Scientist: The target is the molybdopterin synthase sulfur carrier subunit from unclassified Theionarchaea.

Target sequence: MKVKFLGWIASLAGRREMDVAVETPVQLKEILPFSLRERNIIVIVNNKPGSEETVVKDNDHVTLMPVISGG

Starting antibody Fv: VH: QVQLVQSGAEVKKPGASVKVSCKAFGYSLTVHGTHWVRQAPGQGLEWVGWISPIFGITYYAQKFQGRVTMTRDTSISTAYMELSRLRSDDTAVYYCARYGDGTPGSGFAYWGQGTMVTVSS VL: DIQMTQSPSSVSASVGDRVTIACQASQSVEDYLNWYQQRPGKAPQLLIYKGSNLQSGVPSRFSGSGSGTDFTLTINSLQPEDFATYYCQQIYGHPFTFGGGTKLEIK

Computed backbone of the complex, before any changes:
């Protein structure tokens, strides 16, 4: 699974992207820490809106992006 | 060569805790997660939970929720499973295991030798 | 939780026989189904992963088939070393669950 970290999330994660091995379908919350699952972070899975509860597989693309405008 | 080596057998009284270790050779615990499976004498296999590789996120089977803690020390390549408030039906061999190399869904190709935990009054 | 029902619970067979072991999931696990062999006093050993893929070093007399909810392990031409207990396991969703096991005994 390829994960991209946009904006300030890249500083929090210490990198702009990474590969995460996903051996079996799992919810994102099982492989990402609480600090990357806060309300101010938008989860995109395969170019569609997702959440920490979205089930992912090894060939999925995940983007974490900040909520820039309050809203 | 991938190898998992576990701590020795333990005898505990009801109400105590046990902490089993699993030392990994030939790979990094930040690359592959560690699963824990137990087997009571004469019984089948039961998945206890796992600790994920990169971030160390844990997931426990509901049966063990609140009594099990899985941790690791990546500097010494060792994973741990601690089970608290032990009772006689926790008597089992406890295994650590890892997925095989290759494609997703590779199954548990690597197992520790097992750690017998006996809980008796 | 996904329940795994394995049958039969035991089977007696002779060297050279063909044996089939069934595993049924309470819901589809797609092909995220593994088979293990366990000899007494030993850790389980992976035989088949992802429904039908033979693990490296496992003899070709072992084969796996099925998808969704119904899976079969087949052992063609049993050898003396095949007398052990066999477990299926789903890894489609947490918690991972195993079948109850099938003990294969010499007749």
């Amino acid at each position: 699974m390829k994960v991209k970290f946009l904006g300030w999330i890249a500083s929090l994660a210490g990198r702009r992207e990474m590969d995460v091995a996903v051996e079996t379908p799992v919810q994102l919350k099982e492989i990402l820490p609480f600090s990357l699952r806060e309300r101010n972070i938008i989860v995109i899975v395969n170019n569609k809106p997702g959440s920490e509860e979205t089930v992912v597989k090894d060939n999925d693309h995940v983007t974490l992006m900040p909520v820039i405008s309050g809203g | 060569q991938v190898q998992l080596v576990q701590s020795g057998a333990e005898v505990k009284k009801p109400g105590a805790s046990v902490k089993v270790s699993c030392k990994a050779f030939g790979y990094s615990l930040t690359v592959h997660g560690t699963h824990w499976v137990r087997q009571a004498p004469g019984q089948g296999l039961e998945w206890v939970g796992w600790i994920s590789p990169i971030f160390g996120i844990t997931y426990y089977a509901q049966k063990f929720q609140g009594r099990v803690t899985m941790t690791r020390d990546t500097s010494i390549s060792t994973a741990y499973m601690e089970l608290s408030r032990l009772r006689s039906d926790d008597t089992a061999v406890y295994y650590c295991a890892r997925y095989g190399d290759g494609t997703p869904g590779s199954g548990f190709a690597y197992w520790g030798q097992g750690t017998m935990v006996t809980v008796s009054s | 939780d996904i329940q795994m029902t394995q049958s039969p619970s035991s089977v007696s067979a002779s060297v050279g026989d063909r044996v089939t072991i069934a595993c049924q999931a309470s819901q589809s696990v797609e092909d995220y189904l593994n088979w293990y062999q366990q000899r007494p006093g030993k850790a389980p050993q992976l035989l088949i992963y992802k429904g039908s893929n033979l693990q490296s070093g496992v003899p070709s007399r072992f084969s796996g088939s099925g998808s969704g909810t119904d899976f079969t392990l087949t052992i063609n031409s049993l050898q003396p070393e095949d007398f052990a207990t066999y477990y299926c396991q789903q890894i489609y969703g947490h918690p991972f669950t195993f079948g109850g096991g099938t003990k294969l005994e010499i007749k």

Colleague: Every structure and binding outcome we discuss is computed, not measured.

Scientist: The first trial is light-chain p.Tyr32Phe/p.Gly93Val, in CDR-L1 and CDR-L3, numbering each chain sequentially. Which is predicted to bind more tightly, this variant or the start?

Colleague: The start, which remains the incumbent, our best so far. Neither is placed reliably on the target, so contacts cannot explain the difference.

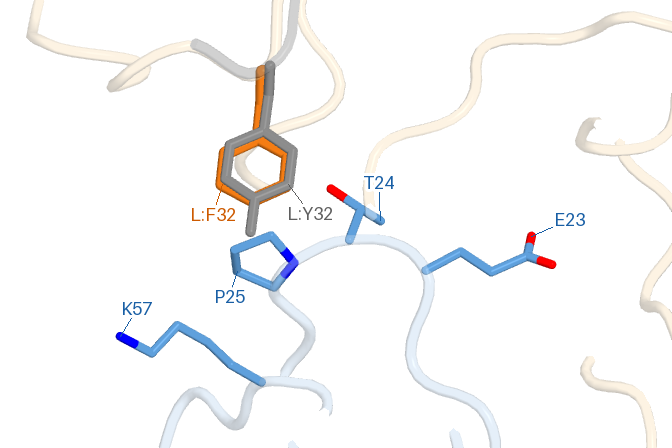
Light-chain p.Tyr32Phe, with the old side chain gray, the new one orange, and target Glu23, Thr24, Pro25 and Lys57 blue. Here and below, any dashes link polar atoms that lie close in one sampled model; only those that persist from model to model count as bonds in the text.

Scientist: Suppose I claim that heavy-chain p.Ile54Met/light-chain p.Gly93Asp, in CDR-H2 and CDR-L3, makes a better binder. Do you agree?

Colleague: No, predicted binding is worse. A flexible side chain and a negative charge arrive together, with no trustworthy pose to interpret.

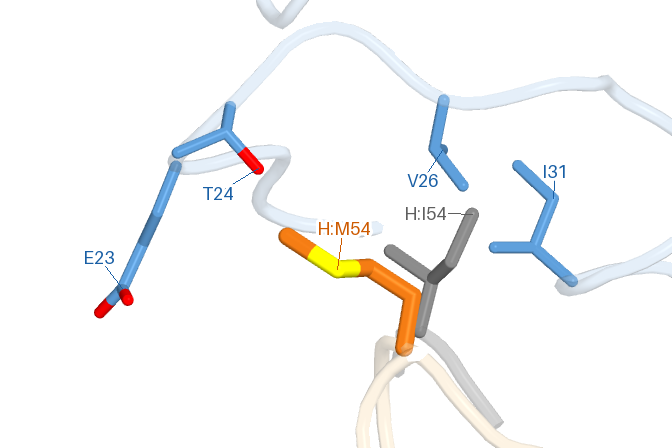
Heavy-chain p.Ile54Met, the old binder overlaid on the new pose, with target Glu23, Thr24, Val26 and Ile31.

Scientist: Will the target be bound less tightly after heavy-chain p.Ile57Met/p.Tyr99Lys, in CDR-H2 and CDR-H3?

Colleague: Yes, according to the prediction. Trading a ring for a charge may hurt, but the pose is uncertain and either mutation could be responsible.

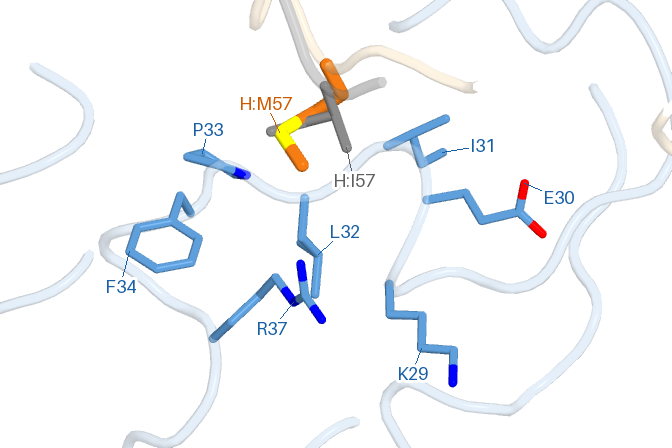
Heavy-chain p.Ile57Met with target Lys29 through Phe34.

Scientist: With heavy-chain p.Ser52Ile, in CDR-H2, would the antibody lose grip?

Colleague: Yes, its modelled grip loosens. The position may prefer something small or polar, though no dependable contacts show why.

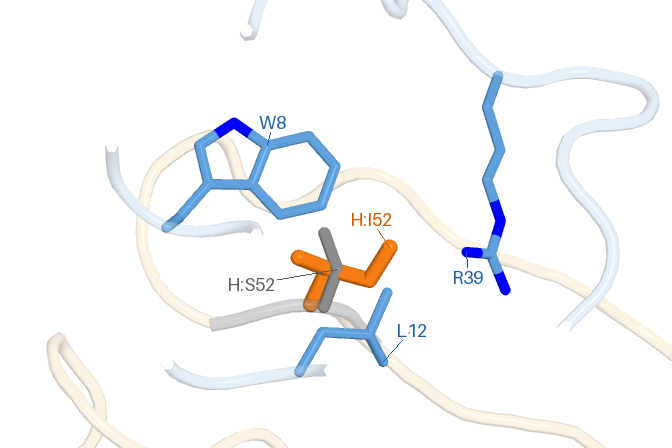
Heavy-chain p.Ser52Ile, the old binder overlaid on the new pose, with target Trp8, Leu12 and Arg39.

Scientist: Does heavy-chain p.Ser52Met/light-chain p.Glu30Trp, enlarging that serine and replacing a CDR-L1 acid, weaken or strengthen the grip?

Colleague: It is predicted to weaken it. That fits a dislike of bulk at heavy-chain 52, but the lost charge could also matter, and the placement remains unresolved.

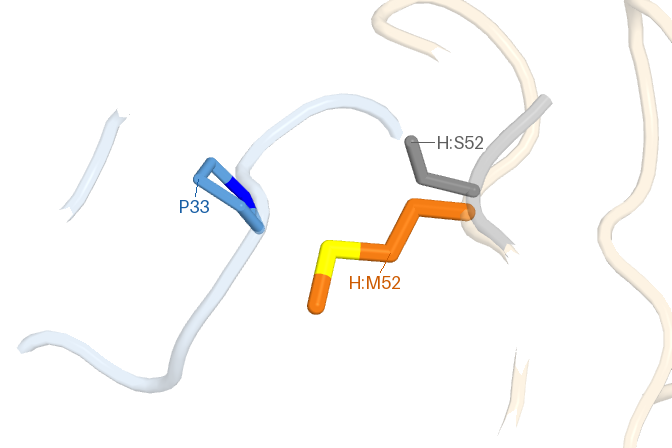
Heavy-chain p.Ser52Met, the old binder overlaid on the new pose, with target Pro33.

Scientist: Which way does affinity move with light-chain p.Tyr32Phe/p.His94Arg, in CDR-L1 and CDR-L3?

Colleague: Downward, as computed, again without a settled pose. Both pairs containing light-chain Phe32 fare worse, but neither isolates the missing hydroxyl.

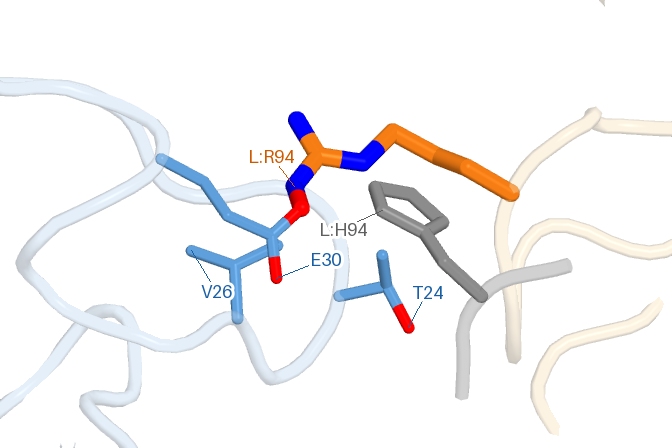
Light-chain p.His94Arg with target Thr24, Val26 and Glu30.

Scientist: Compare light-chain p.His94Gly alone with the incumbent. Which binds more tightly?

Colleague: The incumbent is expected to. Glycine removes the side chain and may loosen CDR-L3, though the structures are too uncertain to confirm that.

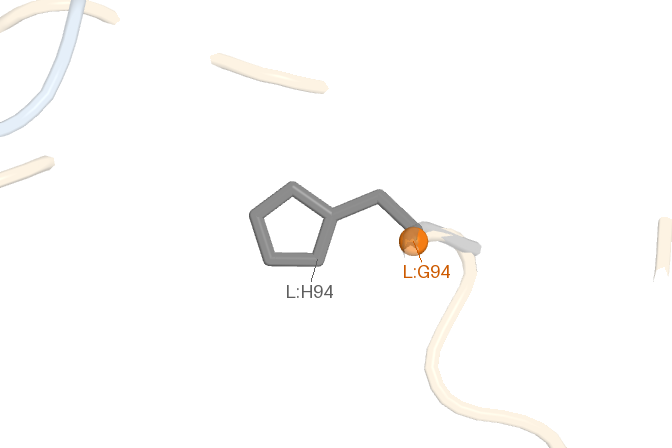
Light-chain p.His94Gly, the old binder overlaid on the new pose, with no target residue near enough to draw.

Scientist: My claim is that heavy-chain p.Ile54Val/light-chain p.Ile91Thr, trimming isoleucines in CDR-H2 and CDR-L3, beats the incumbent. Agree or disagree?

Colleague: Agree. It is predicted to bind better and becomes the incumbent. A pose now emerges, with heavy-chain Val54 against target Met18, on a strand, and light-chain Thr91 against target Thr24, in a loop. Smaller side chains may fit more easily, but neither earns the credit alone.

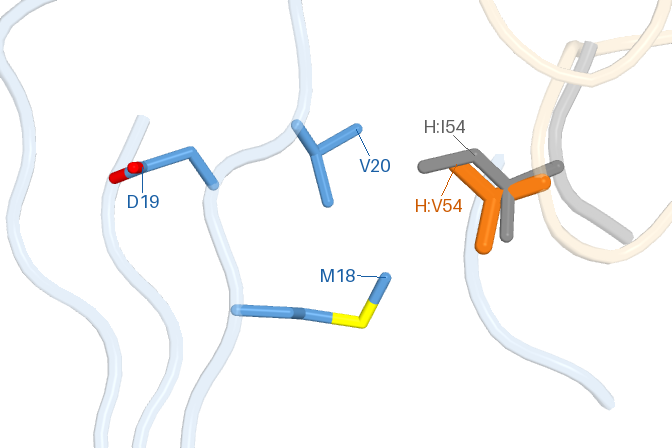
Heavy-chain p.Ile54Val with target Met18, Asp19 and Val20.

Scientist: Heavy-chain Tyr99, in CDR-H3, now rests against target Glu23 and Thr24. Will binding be less tight after p.Tyr99Asn?

Colleague: Yes, predicted binding weakens, so Tyr99 stays. The pose becomes uncertain again, suggesting that a short amide cannot replace the ring's broad packing surface.

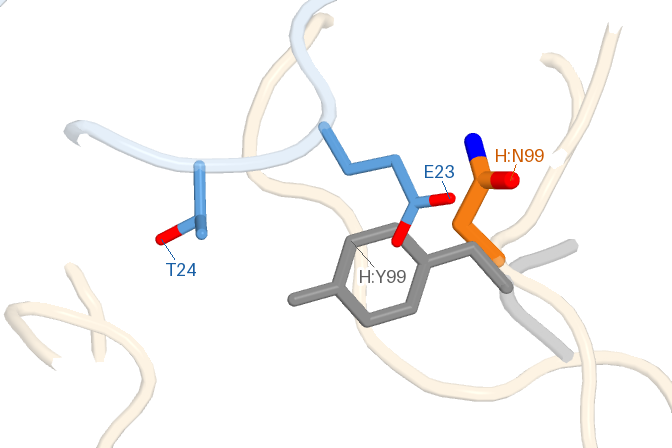
Heavy-chain p.Tyr99Asn with target Glu23 and Thr24.

Scientist: Heavy-chain Val31, in CDR-H1, only grazes target Ala21. Would p.Val31Ser loosen the grip?

Colleague: No, the predicted grip tightens greatly, making this the incumbent. Ser31 also just brushes target Ala21, so its contacts do not explain the gain. Perhaps a small polar residue suits the edge of the interface better than a hydrophobic one.

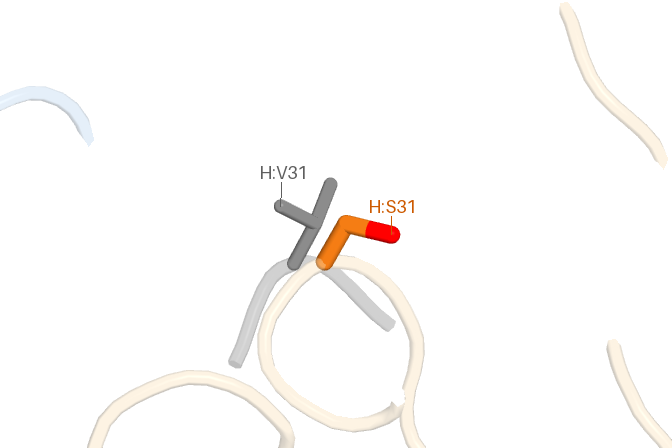
Heavy-chain p.Val31Ser, with no target residue near enough to draw.

Scientist: Heavy-chain Trp50, in CDR-H2, hydrogen-bonds to Glu30 and lies against Ile31 in a target helix. Does p.Trp50Pro strengthen or weaken binding?

Colleague: It sharply weakens predicted binding and is dropped. Proline makes no consistent target contact, and heavy-chain Val54 loses its contact with target Val20. Proline lacks the indole's surface and hydrogen-bond donor, and may also distort the backbone.

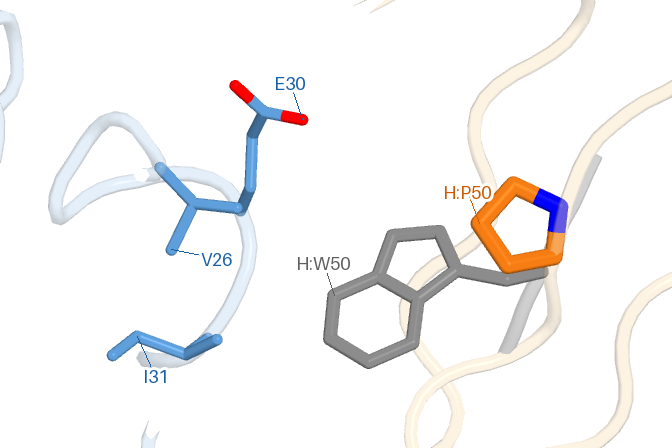
Heavy-chain p.Trp50Pro with target Val26, Glu30 and Ile31.

Scientist: Heavy-chain Ile57 touches target Glu30 through Pro33, while heavy-chain Tyr99 meets target Glu23 and Thr24. Where does affinity go with p.Ile57Leu/p.Tyr99Phe?

Colleague: Upward in the prediction, and both mutations join the incumbent. Leu57 keeps target Glu30, Ile31 and Leu32 but gives up Pro33, and Phe99 keeps the tyrosine's partners. The hydroxyl therefore seems dispensable, although the contacts do not reveal which mutation helps.

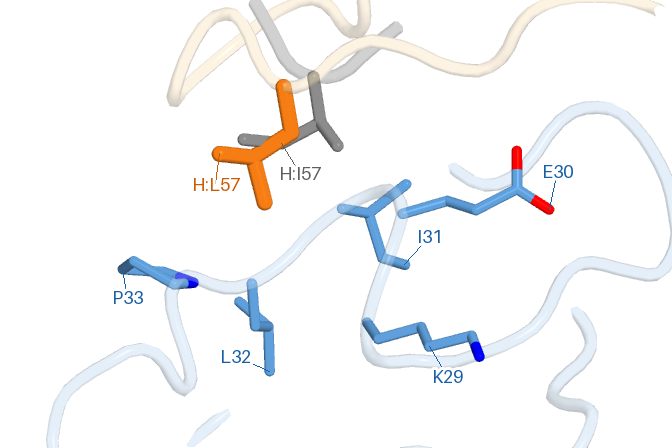
Heavy-chain p.Ile57Leu with target Lys29 through Pro33.

Scientist: Heavy-chain Gly105, in CDR-H3, shares a backbone-to-backbone hydrogen bond with target Glu23, and light-chain Tyr32 leans on target Thr24 and Pro25. Which binds more tightly, heavy-chain p.Gly105Arg/light-chain p.Tyr32Phe or the incumbent?

Colleague: The incumbent, by a wide predicted margin. The variant has no reliable placement. Arginine may obstruct the close backbone approach that glycine permits, but light-chain Phe32 appears only in losing pairs and may share the blame.

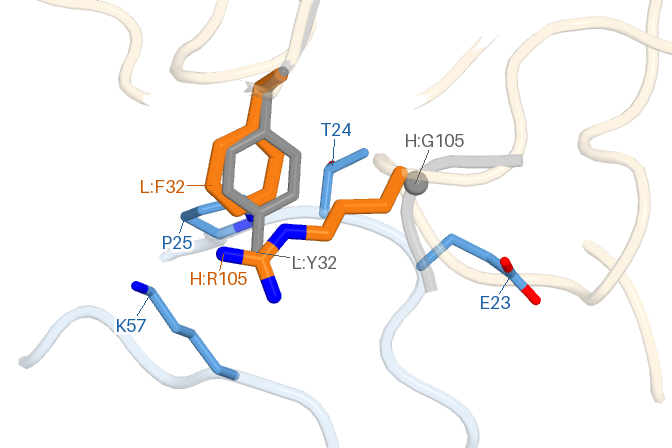
Heavy-chain p.Gly105Arg/light-chain p.Tyr32Phe, the variant overlaid on the earlier pose, with target Glu23, Thr24, Pro25 and Lys57.

Scientist: Heavy-chain Phe55, in CDR-H2, nestles against target Met18, Leu32 and Pro33. Would you agree that p.Phe55Tyr makes a better binder?

Colleague: No, predicted binding is about equal, so Phe55 stays. Tyrosine touches the same hydrophobic patch, which suggests the ring does the work and the hydroxyl adds little.

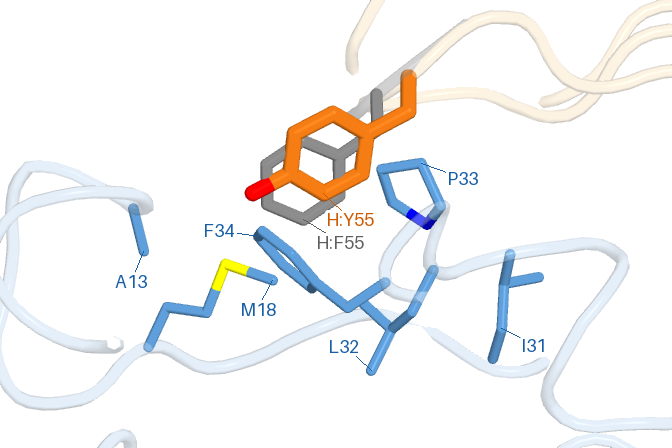
Heavy-chain p.Phe55Tyr with target Ala13, Met18 and Ile31 through Phe34.

Scientist: Heavy-chain Tyr59, in CDR-H2, contacts target Glu30, and light-chain Phe96, in CDR-L3, contacts target Thr24. Will the target be held less tightly after heavy-chain p.Tyr59Gly/light-chain p.Phe96Tyr?

Colleague: No, about as tightly in the model, and the incumbent stands. Gly59 scarcely reaches target Glu30, while Tyr96 keeps its packing and adds a hydrogen bond to target Thr24. Hydrogen bonds also appear from heavy-chain His35 and the heavy-chain Gly33 backbone to target Glu23, and from the light-chain Thr91 backbone to target Thr24. These gains may offset the lost ring.

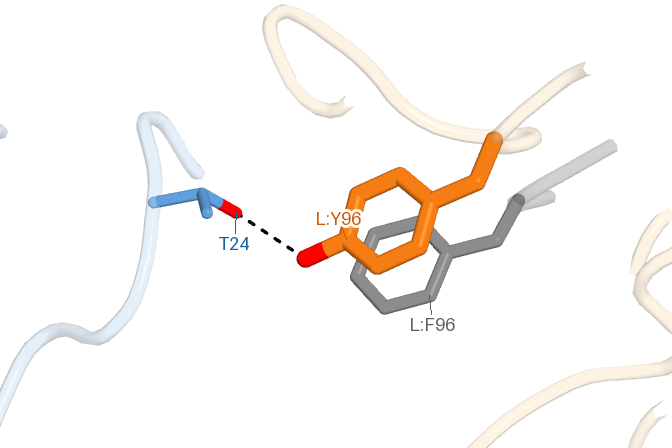
Light-chain p.Phe96Tyr with target Thr24.

Scientist: Heavy-chain Leu57 lies along target Glu30 through Leu32, and light-chain Phe96 still meets target Thr24. Which way does heavy-chain p.Leu57Trp/light-chain p.Phe96Lys move affinity?

Colleague: Steeply downward, as predicted, so neither is kept. Trp57 extends its packing to target Pro33 and Phe34 and hydrogen-bonds to the target Leu32 backbone. Lys96 hydrogen-bonds to target Thr24 and the Pro25 backbone, and the light-chain Thr91 backbone also bonds to that threonine.

However, heavy-chain Trp50 trades its hydrogen bond to target Glu30 for packing, and heavy-chain Ser52 loses both its bond to that residue's backbone and its contact with target Ile31. The bulky tryptophan may shift CDR-H2 on the helix, or the lysine's charge may be costly to bury. New contacts need not mean a better fit.

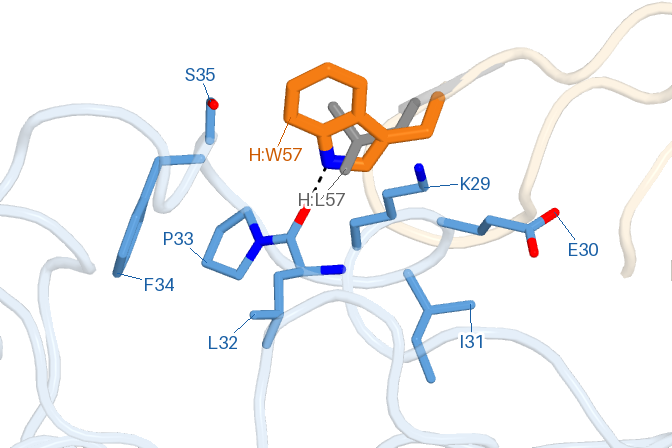
Heavy-chain p.Leu57Trp with target Lys29 through Ser35.

Scientist: Which design ranks best overall?

Colleague: The one carrying heavy-chain p.Val31Ser/p.Ile54Val/p.Ile57Leu/p.Tyr99Phe and light-chain p.Ile91Thr. It is predicted to bind far better than the start, with moderate confidence in its interface.

Its sequence is: VH: QVQLVQSGAEVKKPGASVKVSCKAFGYSLTSHGTHWVRQAPGQGLEWVGWISPVFGLTYYAQKFQGRVTMTRDTSISTAYMELSRLRSDDTAVYYCARFGDGTPGSGFAYWGQGTMVTVSS VL: DIQMTQSPSSVSASVGDRVTIACQASQSVEDYLNWYQQRPGKAPQLLIYKGSNLQSGVPSRFSGSGSGTDFTLTINSLQPEDFATYYCQQTYGHPFTFGGGTKLEIK

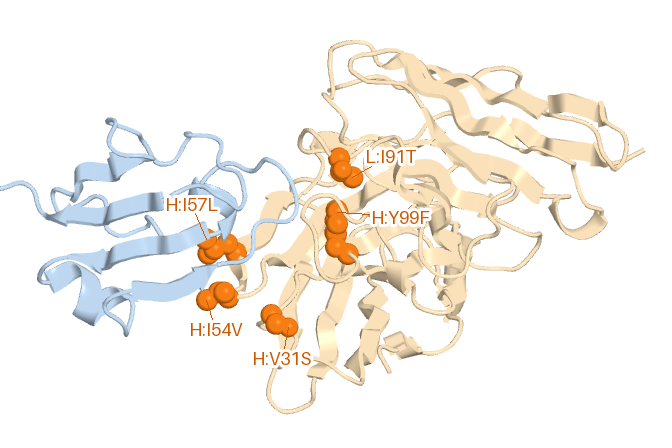
The whole final complex, with the target pale blue, the binder pale orange and side chains that differ from the start as orange spheres.

Scientist: So what does this target want from a binder?

Colleague: Around the target helix and neighboring hydrophobic patch, the predictions favor close packing by heavy-chain CDR-H2. Aromatic Trp50 and small Ser52 hydrogen-bond to target Glu30 and touch Ile31. Compact Val54 meets target Met18 and Val20, a phenylalanine or tyrosine at 55 covers target Met18, Leu32 and Pro33, and aliphatic Leu57 follows the helix. Heavy-chain Tyr59 and light-chain His94 also engage target Glu30, the histidine with a hydrogen bond.

At the target loop from Glu23 to Pro25, they favor rings at heavy-chain 99 and light-chain 32, 92 and 96, alongside small light-chain Thr91 and the backbone of heavy-chain Gly105. Light-chain Glu30 forms a salt bridge with target Lys57, and heavy-chain Pro104 rests on target Asp58. At the rim, serine is strongly preferred to valine at heavy-chain 31.

The predictions argue against proline at heavy-chain 50, hydrophobic bulk at heavy-chain 52, losing the ring at heavy-chain 99, and stripping light-chain His94 of its side chain. They also disfavor positive charges at heavy-chain 105 or light-chain 96 and tryptophan at heavy-chain 57, though that evidence comes only from paired mutations.